The starting design is a nanobody set against a mostly helical face of acylphosphatase from Drosophilinae. All structures here are predicted, and every effect described rests on a computed assessment of the interface, not on a measurement.

Target sequence: MAEKMSCDFEIKGQVPKDAFEMFAVAQAKTLGLRGYITQISEDTYKGVLQGEGKVIEAFQKLITTAGEYVAAIKEFVIKNMKAIQEYTYKNFEVQLKK

Starting nanobody: DVQLVESGGGLVQAGGSLRLSCAASGFTLDDGVLYWGRQAPGKGREWVSGTFVPFDRIAYASSVKGRFTISRDNAKNTLYLQMNNLKPEDTALYYCAKLDLDESVEMYWGQGTQVTVSS

In silico complex, binder last:
């Protein structure tokens, strides 16, 4: 039985906000991941990813190696990876900071 | 030994069409994440289209949506990219890739096929 995982993430890079967020949402939805992404400063995004651990790693690898913004991404850090009993998000969306 | 080999590139006039092929050997294209990317001279790699095979989920970059179609043929173990209404901005080296989700998350890349669109 595949284990349900939840983690926090942080992405650092000088990317175009709207285009980057749309790209990230498209990849997460394609992979069936849940959670959110939000911009916390001009060069930093954070959020939550929920899904199978290998699929979360696939998202990280897609963002850092395959996407339009590979040259602009300085870091993609995953923190607080843990097993959960039930997903707490239904989809993956851009979350407004305010 | 895992290999991805692209073909079908060439010189085409703007408005034309090309179909790229990506033949796989050493593994099948019935699992994982498959995608096409491209790289123009002096630019970074750009993701073009991808599919998460187990669930038939497909996505396209906004710059190609409506013009390009990703597909695969399991009998031929081949991934395709149909490119219609080509523009000079589509000029690039096109490559396919597989993100394998088996025991470890591994990325495999093809060498690429050149597409040149003249005005």
């Amino acid at each position: 039985m595949a284990e349900k995982m939840s983690c926090d993430f942080e992405i650092k890079g000088q990317v175009p906000k709207d285009a980057f967020e749309m790209f990230a949402v498209a990849q997460a939805k394609t992979l069936g991941l849940r959670g959110y992404i939000t911009q916390i400063s001009e060069d930093t995004y954070k959020g939550v990813l929920q899904g199978e651990g290998k699929v979360i790693e696939a998202f990280q690898k897609l963002i850092t190696t395959a996407g339009e913004y590979v040259a602009a991404i300085k870091e993609f850090v995953i923190k607080n990876m843990k097993a959960i009993q039930e997903y707490t998000y239904k989809n993956f969306e851009v979350q407004l900071k305010k | 030994d895992v290999q991805l080999v692209e073909s079908g590139g060439g010189l085409v006039q703007a408005g034309g069409s090309l179909r790229l092929s990506c033949a796989a050997s050493g593994f099948t294209l019935d699992d994982g994440v498959l995608y096409w990317g491209r790289q123009a001279p002096g630019k970074g790699r750009e993701w073009v289209s991808g599919t998460f095979v187990p669930f038939d989920r497909i996505a396209y970059a906004s710059s190609v949506k409506g013009r390009f179609t990703i597909s695969r043929d399991n009998a031929k173990n081949t991934l395709y990219l149909q490119m219609n209404n080509l523009k000079p901005e589509d000029t690039a080296l096109y490559y396919c890739a597989k993100l394998d989700l088996d025991e470890s998350v591994e990325m495999y890349w093809g060498q690429g096929t050149q597409v040149t669109v003249s005005s």

Numbering runs sequentially along each chain, without an antibody scheme. The binder's CDR1 places Y35 against target L62 and A66, while CDR2 covers target T30, L31 and G32, where a helix gives way to a loop. CDR3 lies along the target helix from K54 to L62. The binder's framework also contributes, with W47 against target F23 and Q27.

## Round 1: E103W and M107Y

Both edits bring aromatic rings into CDR3, where E103 shares a backbone hydrogen bond with target K54 and M107 rests on target K61. Taken together, they appear to disfavor binding in the prediction. No reliable pose emerges, so neither edit can be singled out. The starting design remains the parent sequence.

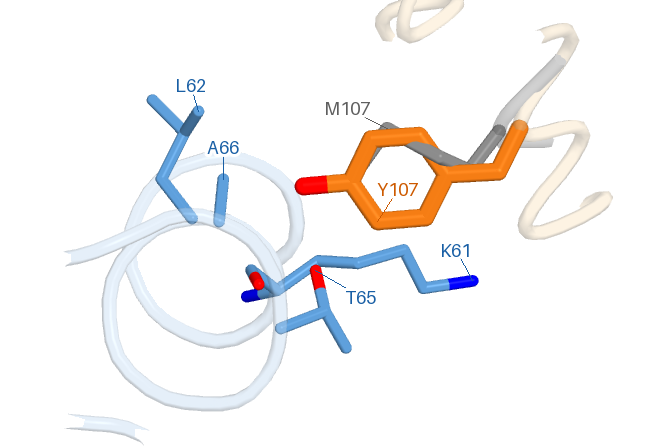
M107Y is laid onto the parent's pose near target K61, L62, T65 and A66, with the old side chain gray, the new one orange and target residues blue. The close-ups each come from a single predicted structure, whose polar contacts are dashed; the discussion ignores those that don't recur across predictions.

## Round 2: Y35D

Y35D replaces the CDR1 ring lying against target L62 and A66 with a short acid. The variant is predicted to leave this binder less able to bind the target and is dropped. Its placement is uncertain, but a carboxylate probably suits this nonpolar patch poorly.

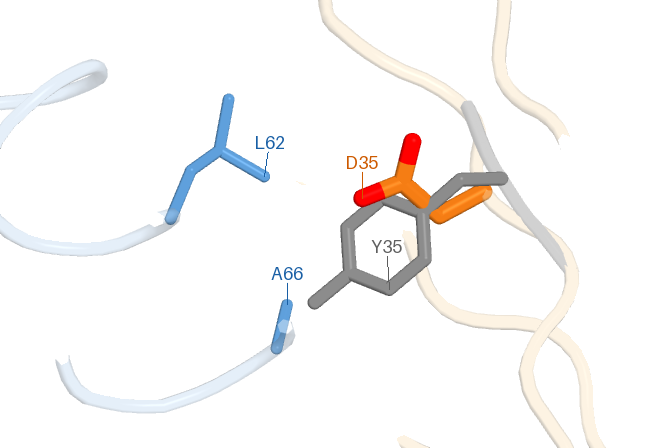
Y35D is laid onto the parent's pose beside target L62 and A66.

## Round 3: Y35F, L101R and S104D

Y35F removes the hydroxyl from the ring on target L62 and A66. L101R and S104D add charges to CDR3, where L101 has a backbone hydrogen bond with target K54 and S104 only grazes that lysine. The variant is expected to bind less strongly and is set aside. Without a dependable pose, contacts cannot explain the loss.

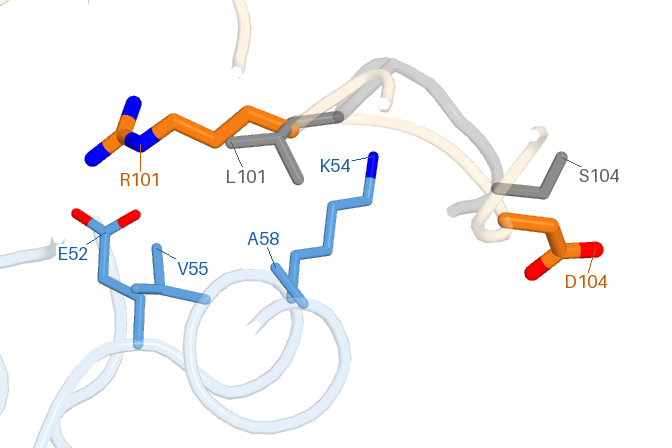
L101R and S104D are overlaid on the parent's pose near target K54, V55 and A58.

## Round 4: L99N and L101F

L99N puts an amide in place of the CDR3 leucine nestled against target A58, K61 and L62. L101F enlarges the residue linked to target K54 by a backbone hydrogen bond. As modelled, the pair appears to disfavor binding, and the parent sequence stands. The pose is unresolved, and lost nonpolar packing at binder position 99 is only one possible cause.

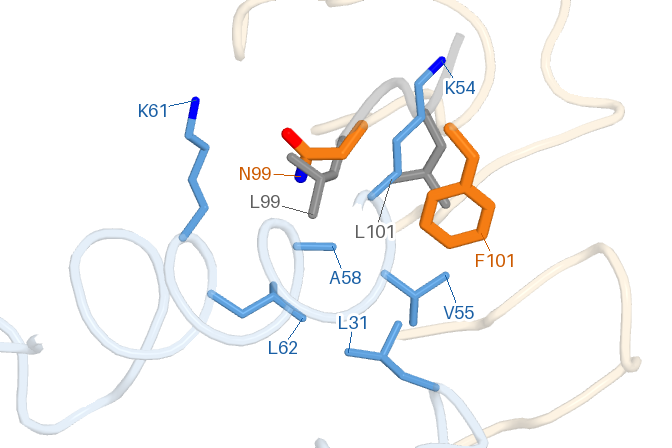
L99N and L101F are placed on the parent's pose among target K54, V55, A58, K61 and L62.

## Round 5: Y35F

Y35F now comes alone, at the CDR1 contact with target L62 and A66. It is predicted to leave this binder better able to bind the target and enters the parent sequence.

F35 keeps both contacts, and binder framework residue R45 gains a backbone-to-backbone hydrogen bond with target E68. The nonpolar patch likely prefers a ring with no hydroxyl to pull away from water. This also suggests that the loss in round 3 comes from L101R, S104D or both.

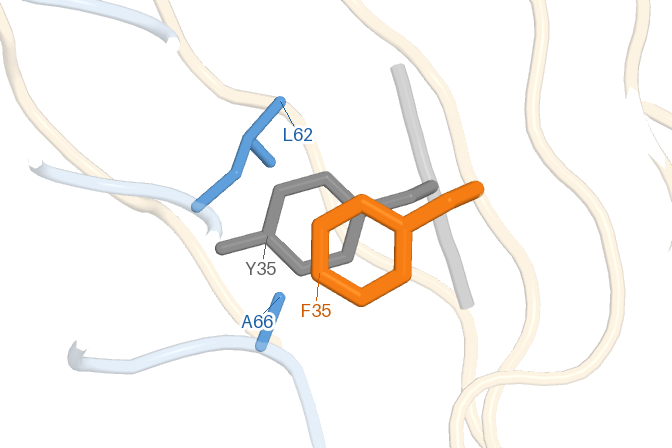
Y35F is shown beside target L62 and A66.

## Round 6: L99R

L99R puts a long, positive side chain where the CDR3 leucine meets target A58, K61 and L62. The variant is expected to bind far less strongly and is discarded. No trustworthy pose results, but burying a charge in a largely nonpolar spot next to target K61 is a plausible cost.

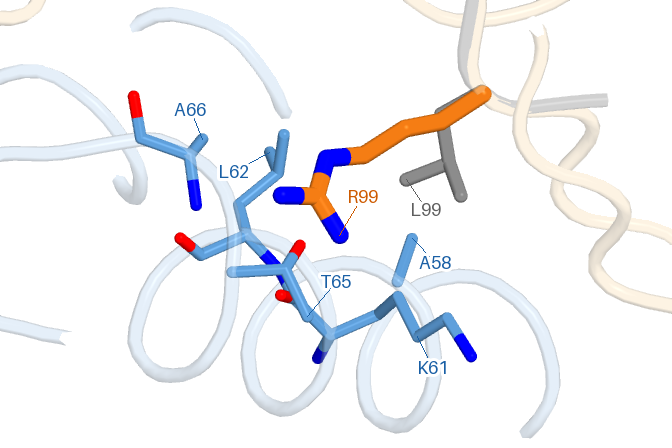
L99R is laid onto the parent's pose near target A58, K61, L62 and T65.

## Round 7: G50Q, T51Y and F52W

These edits enlarge consecutive CDR2 residues. G50 and T51 only brush target T30, while F52 lies against target T30 and L31. Taken as a set, they appear to disfavor predicted binding and are not kept. The added bulk may crowd the end of the target helix, though the pose is too uncertain to show it.

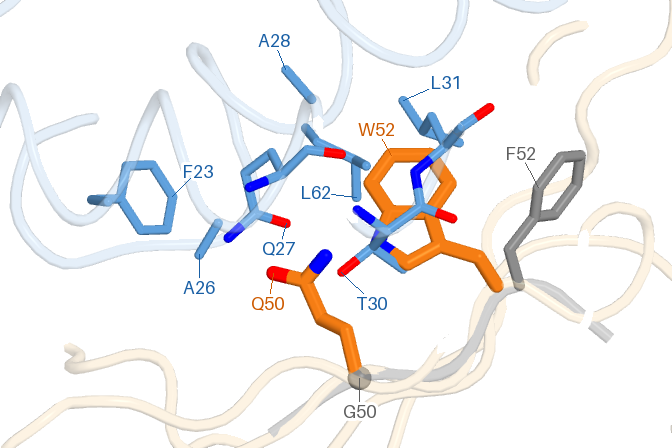
F52W and G50Q are overlaid on the parent's pose near target A26, Q27, T30 and L31.

## Round 8: F52I, L99H and L101I

F52I removes the CDR2 ring from target T30 and L31. In CDR3, L99H puts a polar ring against target A58, K61 and L62, and L101I reshapes a leucine now resting on target A58. The variant is predicted to leave this binder much less able to bind, so the parent sequence stays. It has no clear pose. L99H is a suspect given round 6, but is not isolated.

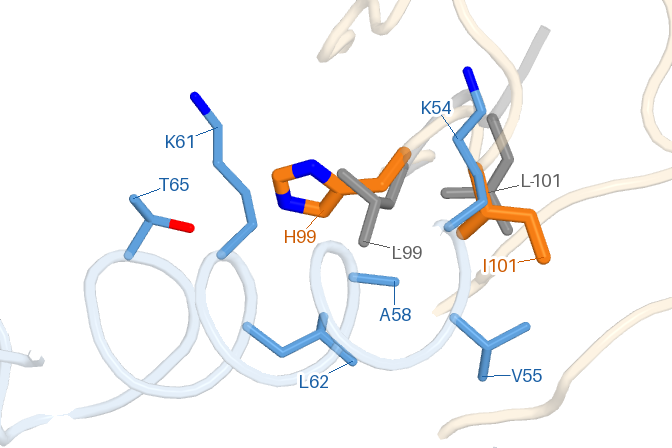
L99H and L101I are placed on the parent's pose near target V55, A58, K61 and L62.

## Round 9: V105P

V105P changes the CDR3 valine that leans on target E57 and K61. The variant is expected to bind less strongly and is dropped. Its contacts cannot be assigned. Proline restricts the backbone and lacks an amide hydrogen, which may disturb the shape of the loop.

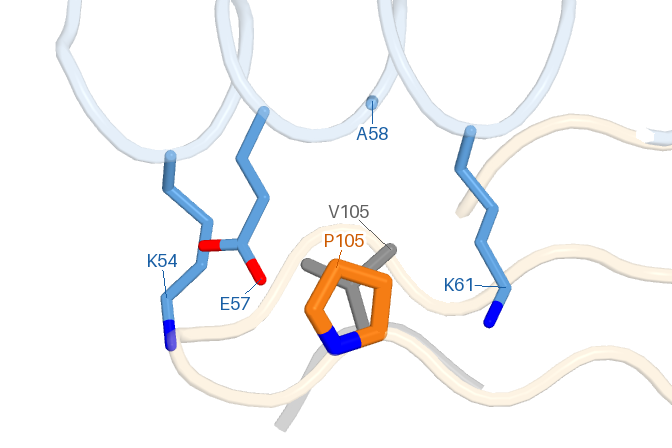
V105P is laid onto the parent's pose beside target K54, E57, A58 and K61.

## Round 10: R57N and E103D

R57N shortens and neutralizes the CDR2 residue lying over target T30 and G32. E103D shortens a CDR3 acid that now only skims target K54. Together they appear to favor binding greatly in the prediction, and both join the parent sequence.

Binder N57 still touches target T30 and hydrogen bonds to the backbone of target K29 and T30. Binder D103 has a backbone hydrogen bond with target K54. Elsewhere, binder F55 settles on target G32 and binder L101 on target V55. Helix ends often expose backbone carbonyls, which a short amide may satisfy well, but the two edits share the credit.

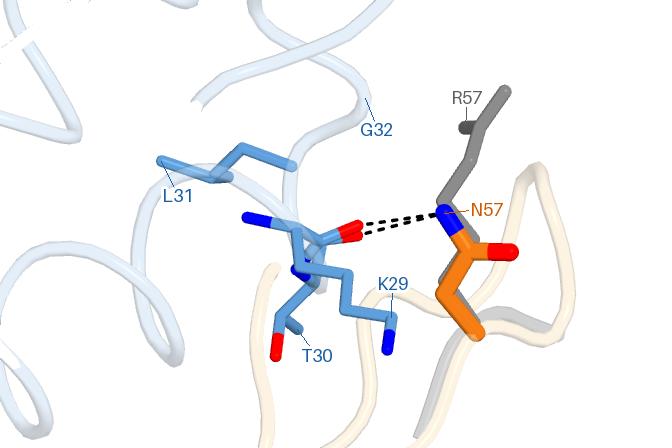
R57N is shown with target K29, T30, L31 and G32.

## Round 11: T51I and F52W

In CDR2, T51I alters a residue at the fringe of target T30, and F52W enlarges the ring on target T30 and L31. The variant is predicted to leave this binder far less able to bind and is rejected.

I51 remains peripheral, while W52 keeps the ring's contacts and reaches target V55. However, binder L101 loses target V55, binder F55 loses target G32, and binder N57 loses its hydrogen bond to the target K29 backbone. The larger ring may displace its neighbors, although T51I could contribute.

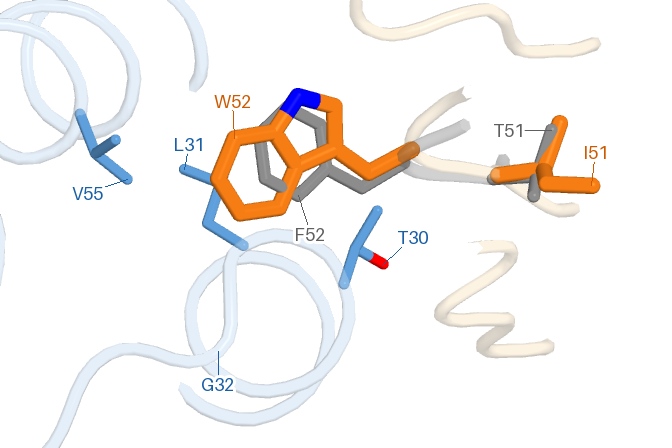
F52W and T51I are shown near target T30, L31, G32 and V55.

## Round 12: N57F, L99W and S104Q

N57F removes the CDR2 amide bonded to the backbone of target K29 and T30. In CDR3, L99W adds bulk against target A58, K61 and L62, and S104Q lengthens a residue that hardly meets target K54. The variant is expected to bind much less strongly and is not kept. No convincing pose is found, leaving lost hydrogen bonds and crowding as possible causes.

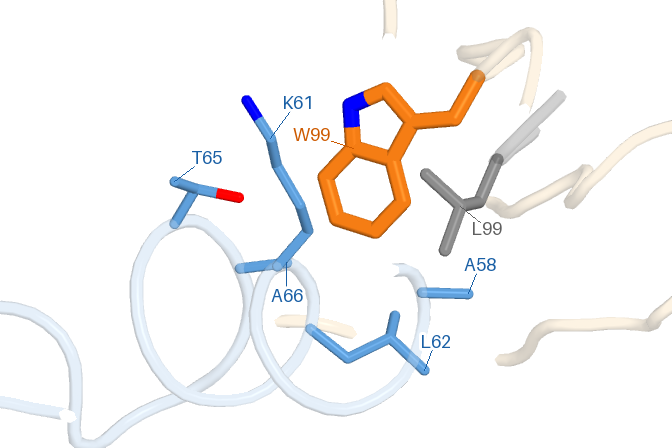
L99W is shown with target A58, K61, L62, T65 and A66.

## Round 13: F52Y

F52Y adds a hydroxyl to the CDR2 ring on target T30 and L31. Taken on its own, it appears binding-neutral in the prediction, and the parent sequence keeps F52. Y52 holds both contacts and adds target V55, while binder M107 loses target K61. The site seems to have room for the hydroxyl without rewarding it.

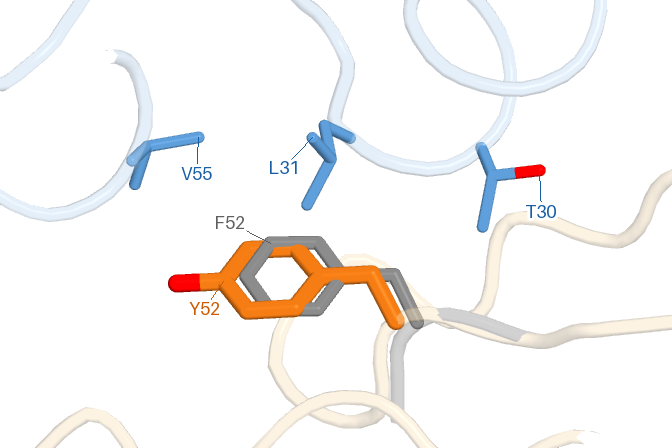
F52Y is shown beside target T30, L31 and V55.

## Round 14: F52Y and A59I

The same edit to the ring on target T30 and L31 is paired with A59I, which enlarges a CDR2 alanine touching target A26. The variant is predicted to leave this binder less able to bind and is set aside.

Y52 again reaches target V55, and I59 spreads over target A26, K29 and T30. Binder V33 loses target L62, binder W109 replaces W47 on target A66, and binder E46 is no longer near the like charge of target E68. Since F52Y alone is about neutral, A59I is the likely cost, perhaps because its bulk shifts how the nanobody sits.

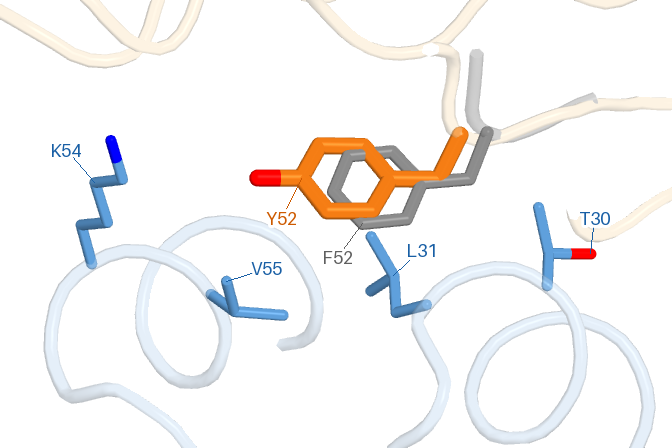
F52Y is shown with target T30, L31, K54 and V55.

## Round 15: G50Y and F52I

G50Y adds a ring where the CDR2 glycine scarcely reaches target T30, and F52I takes away the ring on target T30 and L31. The variant is expected to bind far less strongly, and the parent sequence is unchanged. No pose is reliable. As in round 7, binder position 50 may lack room, but both rounds also change F52.

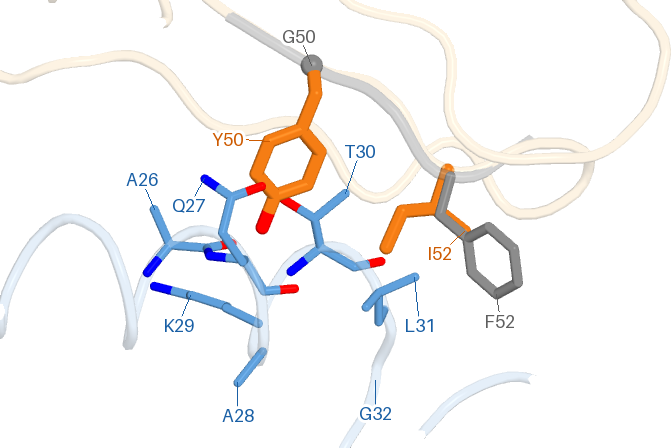
G50Y and F52I are overlaid on the parent's pose near target A26, Q27, T30 and L31.

## Round 16: F55I, D103E and V105L

F55I replaces a CDR2 ring resting on target L31 and G32. In CDR3, D103E restores glutamate where the aspartate has a backbone hydrogen bond with target K54, and V105L extends the residue on target E57 and K61. Taken together, the edits appear to favor predicted binding, and all are kept.

L105 now lies against target E57 and A58, while I55 and E103 make only glancing contact. Binder N57 loses its hydrogen bond to the target T30 backbone, and binder K65 comes near the like charge of target K29. Leucine may fit the helix better, but the contacts do not readily explain the gain.

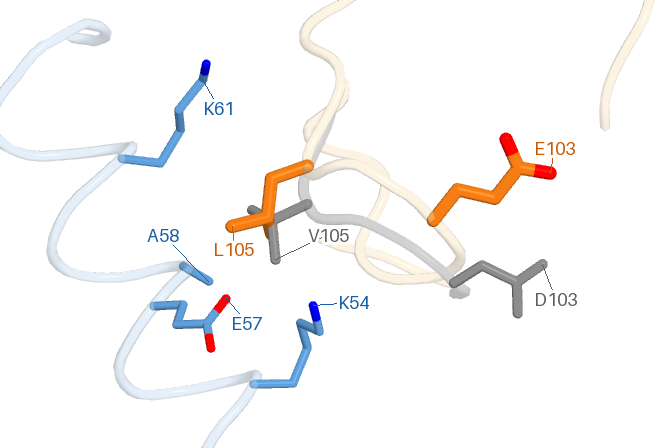
V105L and D103E are shown near target K54, E57, A58 and K61.

## The resulting design

The round 16 variant is the best overall. It differs from the start by Y35F, F55I, R57N and V105L, has a confidently modelled interface, and is predicted to bind far better.

Final nanobody: DVQLVESGGGLVQAGGSLRLSCAASGFTLDDGVLFWGRQAPGKGREWVSGTFVPIDNIAYASSVKGRFTISRDNAKNTLYLQMNNLKPEDTALYYCAKLDLDESLEMYWGQGTQVTVSS

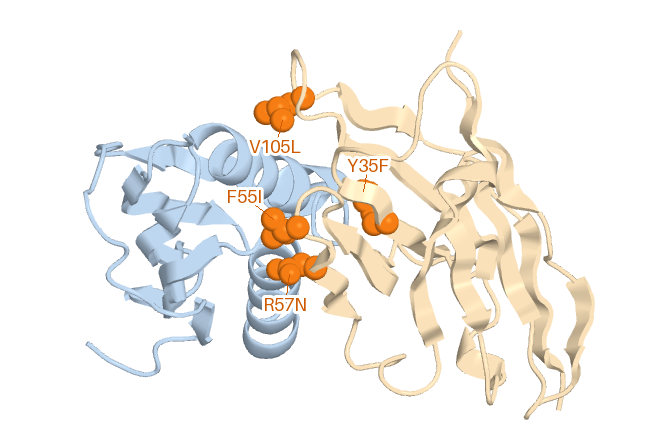
The whole final complex shows the target in pale blue and the binder in pale orange, with side chains that differ from the start as orange spheres.

## What this target wants

The predictions favor a largely nonpolar binder surface across the target's helices. Binder position 35 does best with phenylalanine on target L62 and A66, and position 99 with leucine against target A58, K61 and L62. Binder L101, L105 and M107 extend that cover between target K54 and K61, while framework W47, never varied here, covers target F23, A26 and Q27.

Around target T30, the predictions favor phenylalanine or tyrosine at binder position 52 and a small residue such as alanine at 59. Asparagine at binder position 57 supplies hydrogen bonding to the target backbone, though its benefit is seen only alongside another edit.

They argue against aspartate at binder position 35, arginine at 99 and proline at 105. Every variant that replaces binder L99, enlarges G50 or puts tryptophan at 52 fares worse, though mostly in combination with other edits. Extra bulk in CDR2 is best avoided even when it reaches more of the target, since it can come at the expense of contacts elsewhere.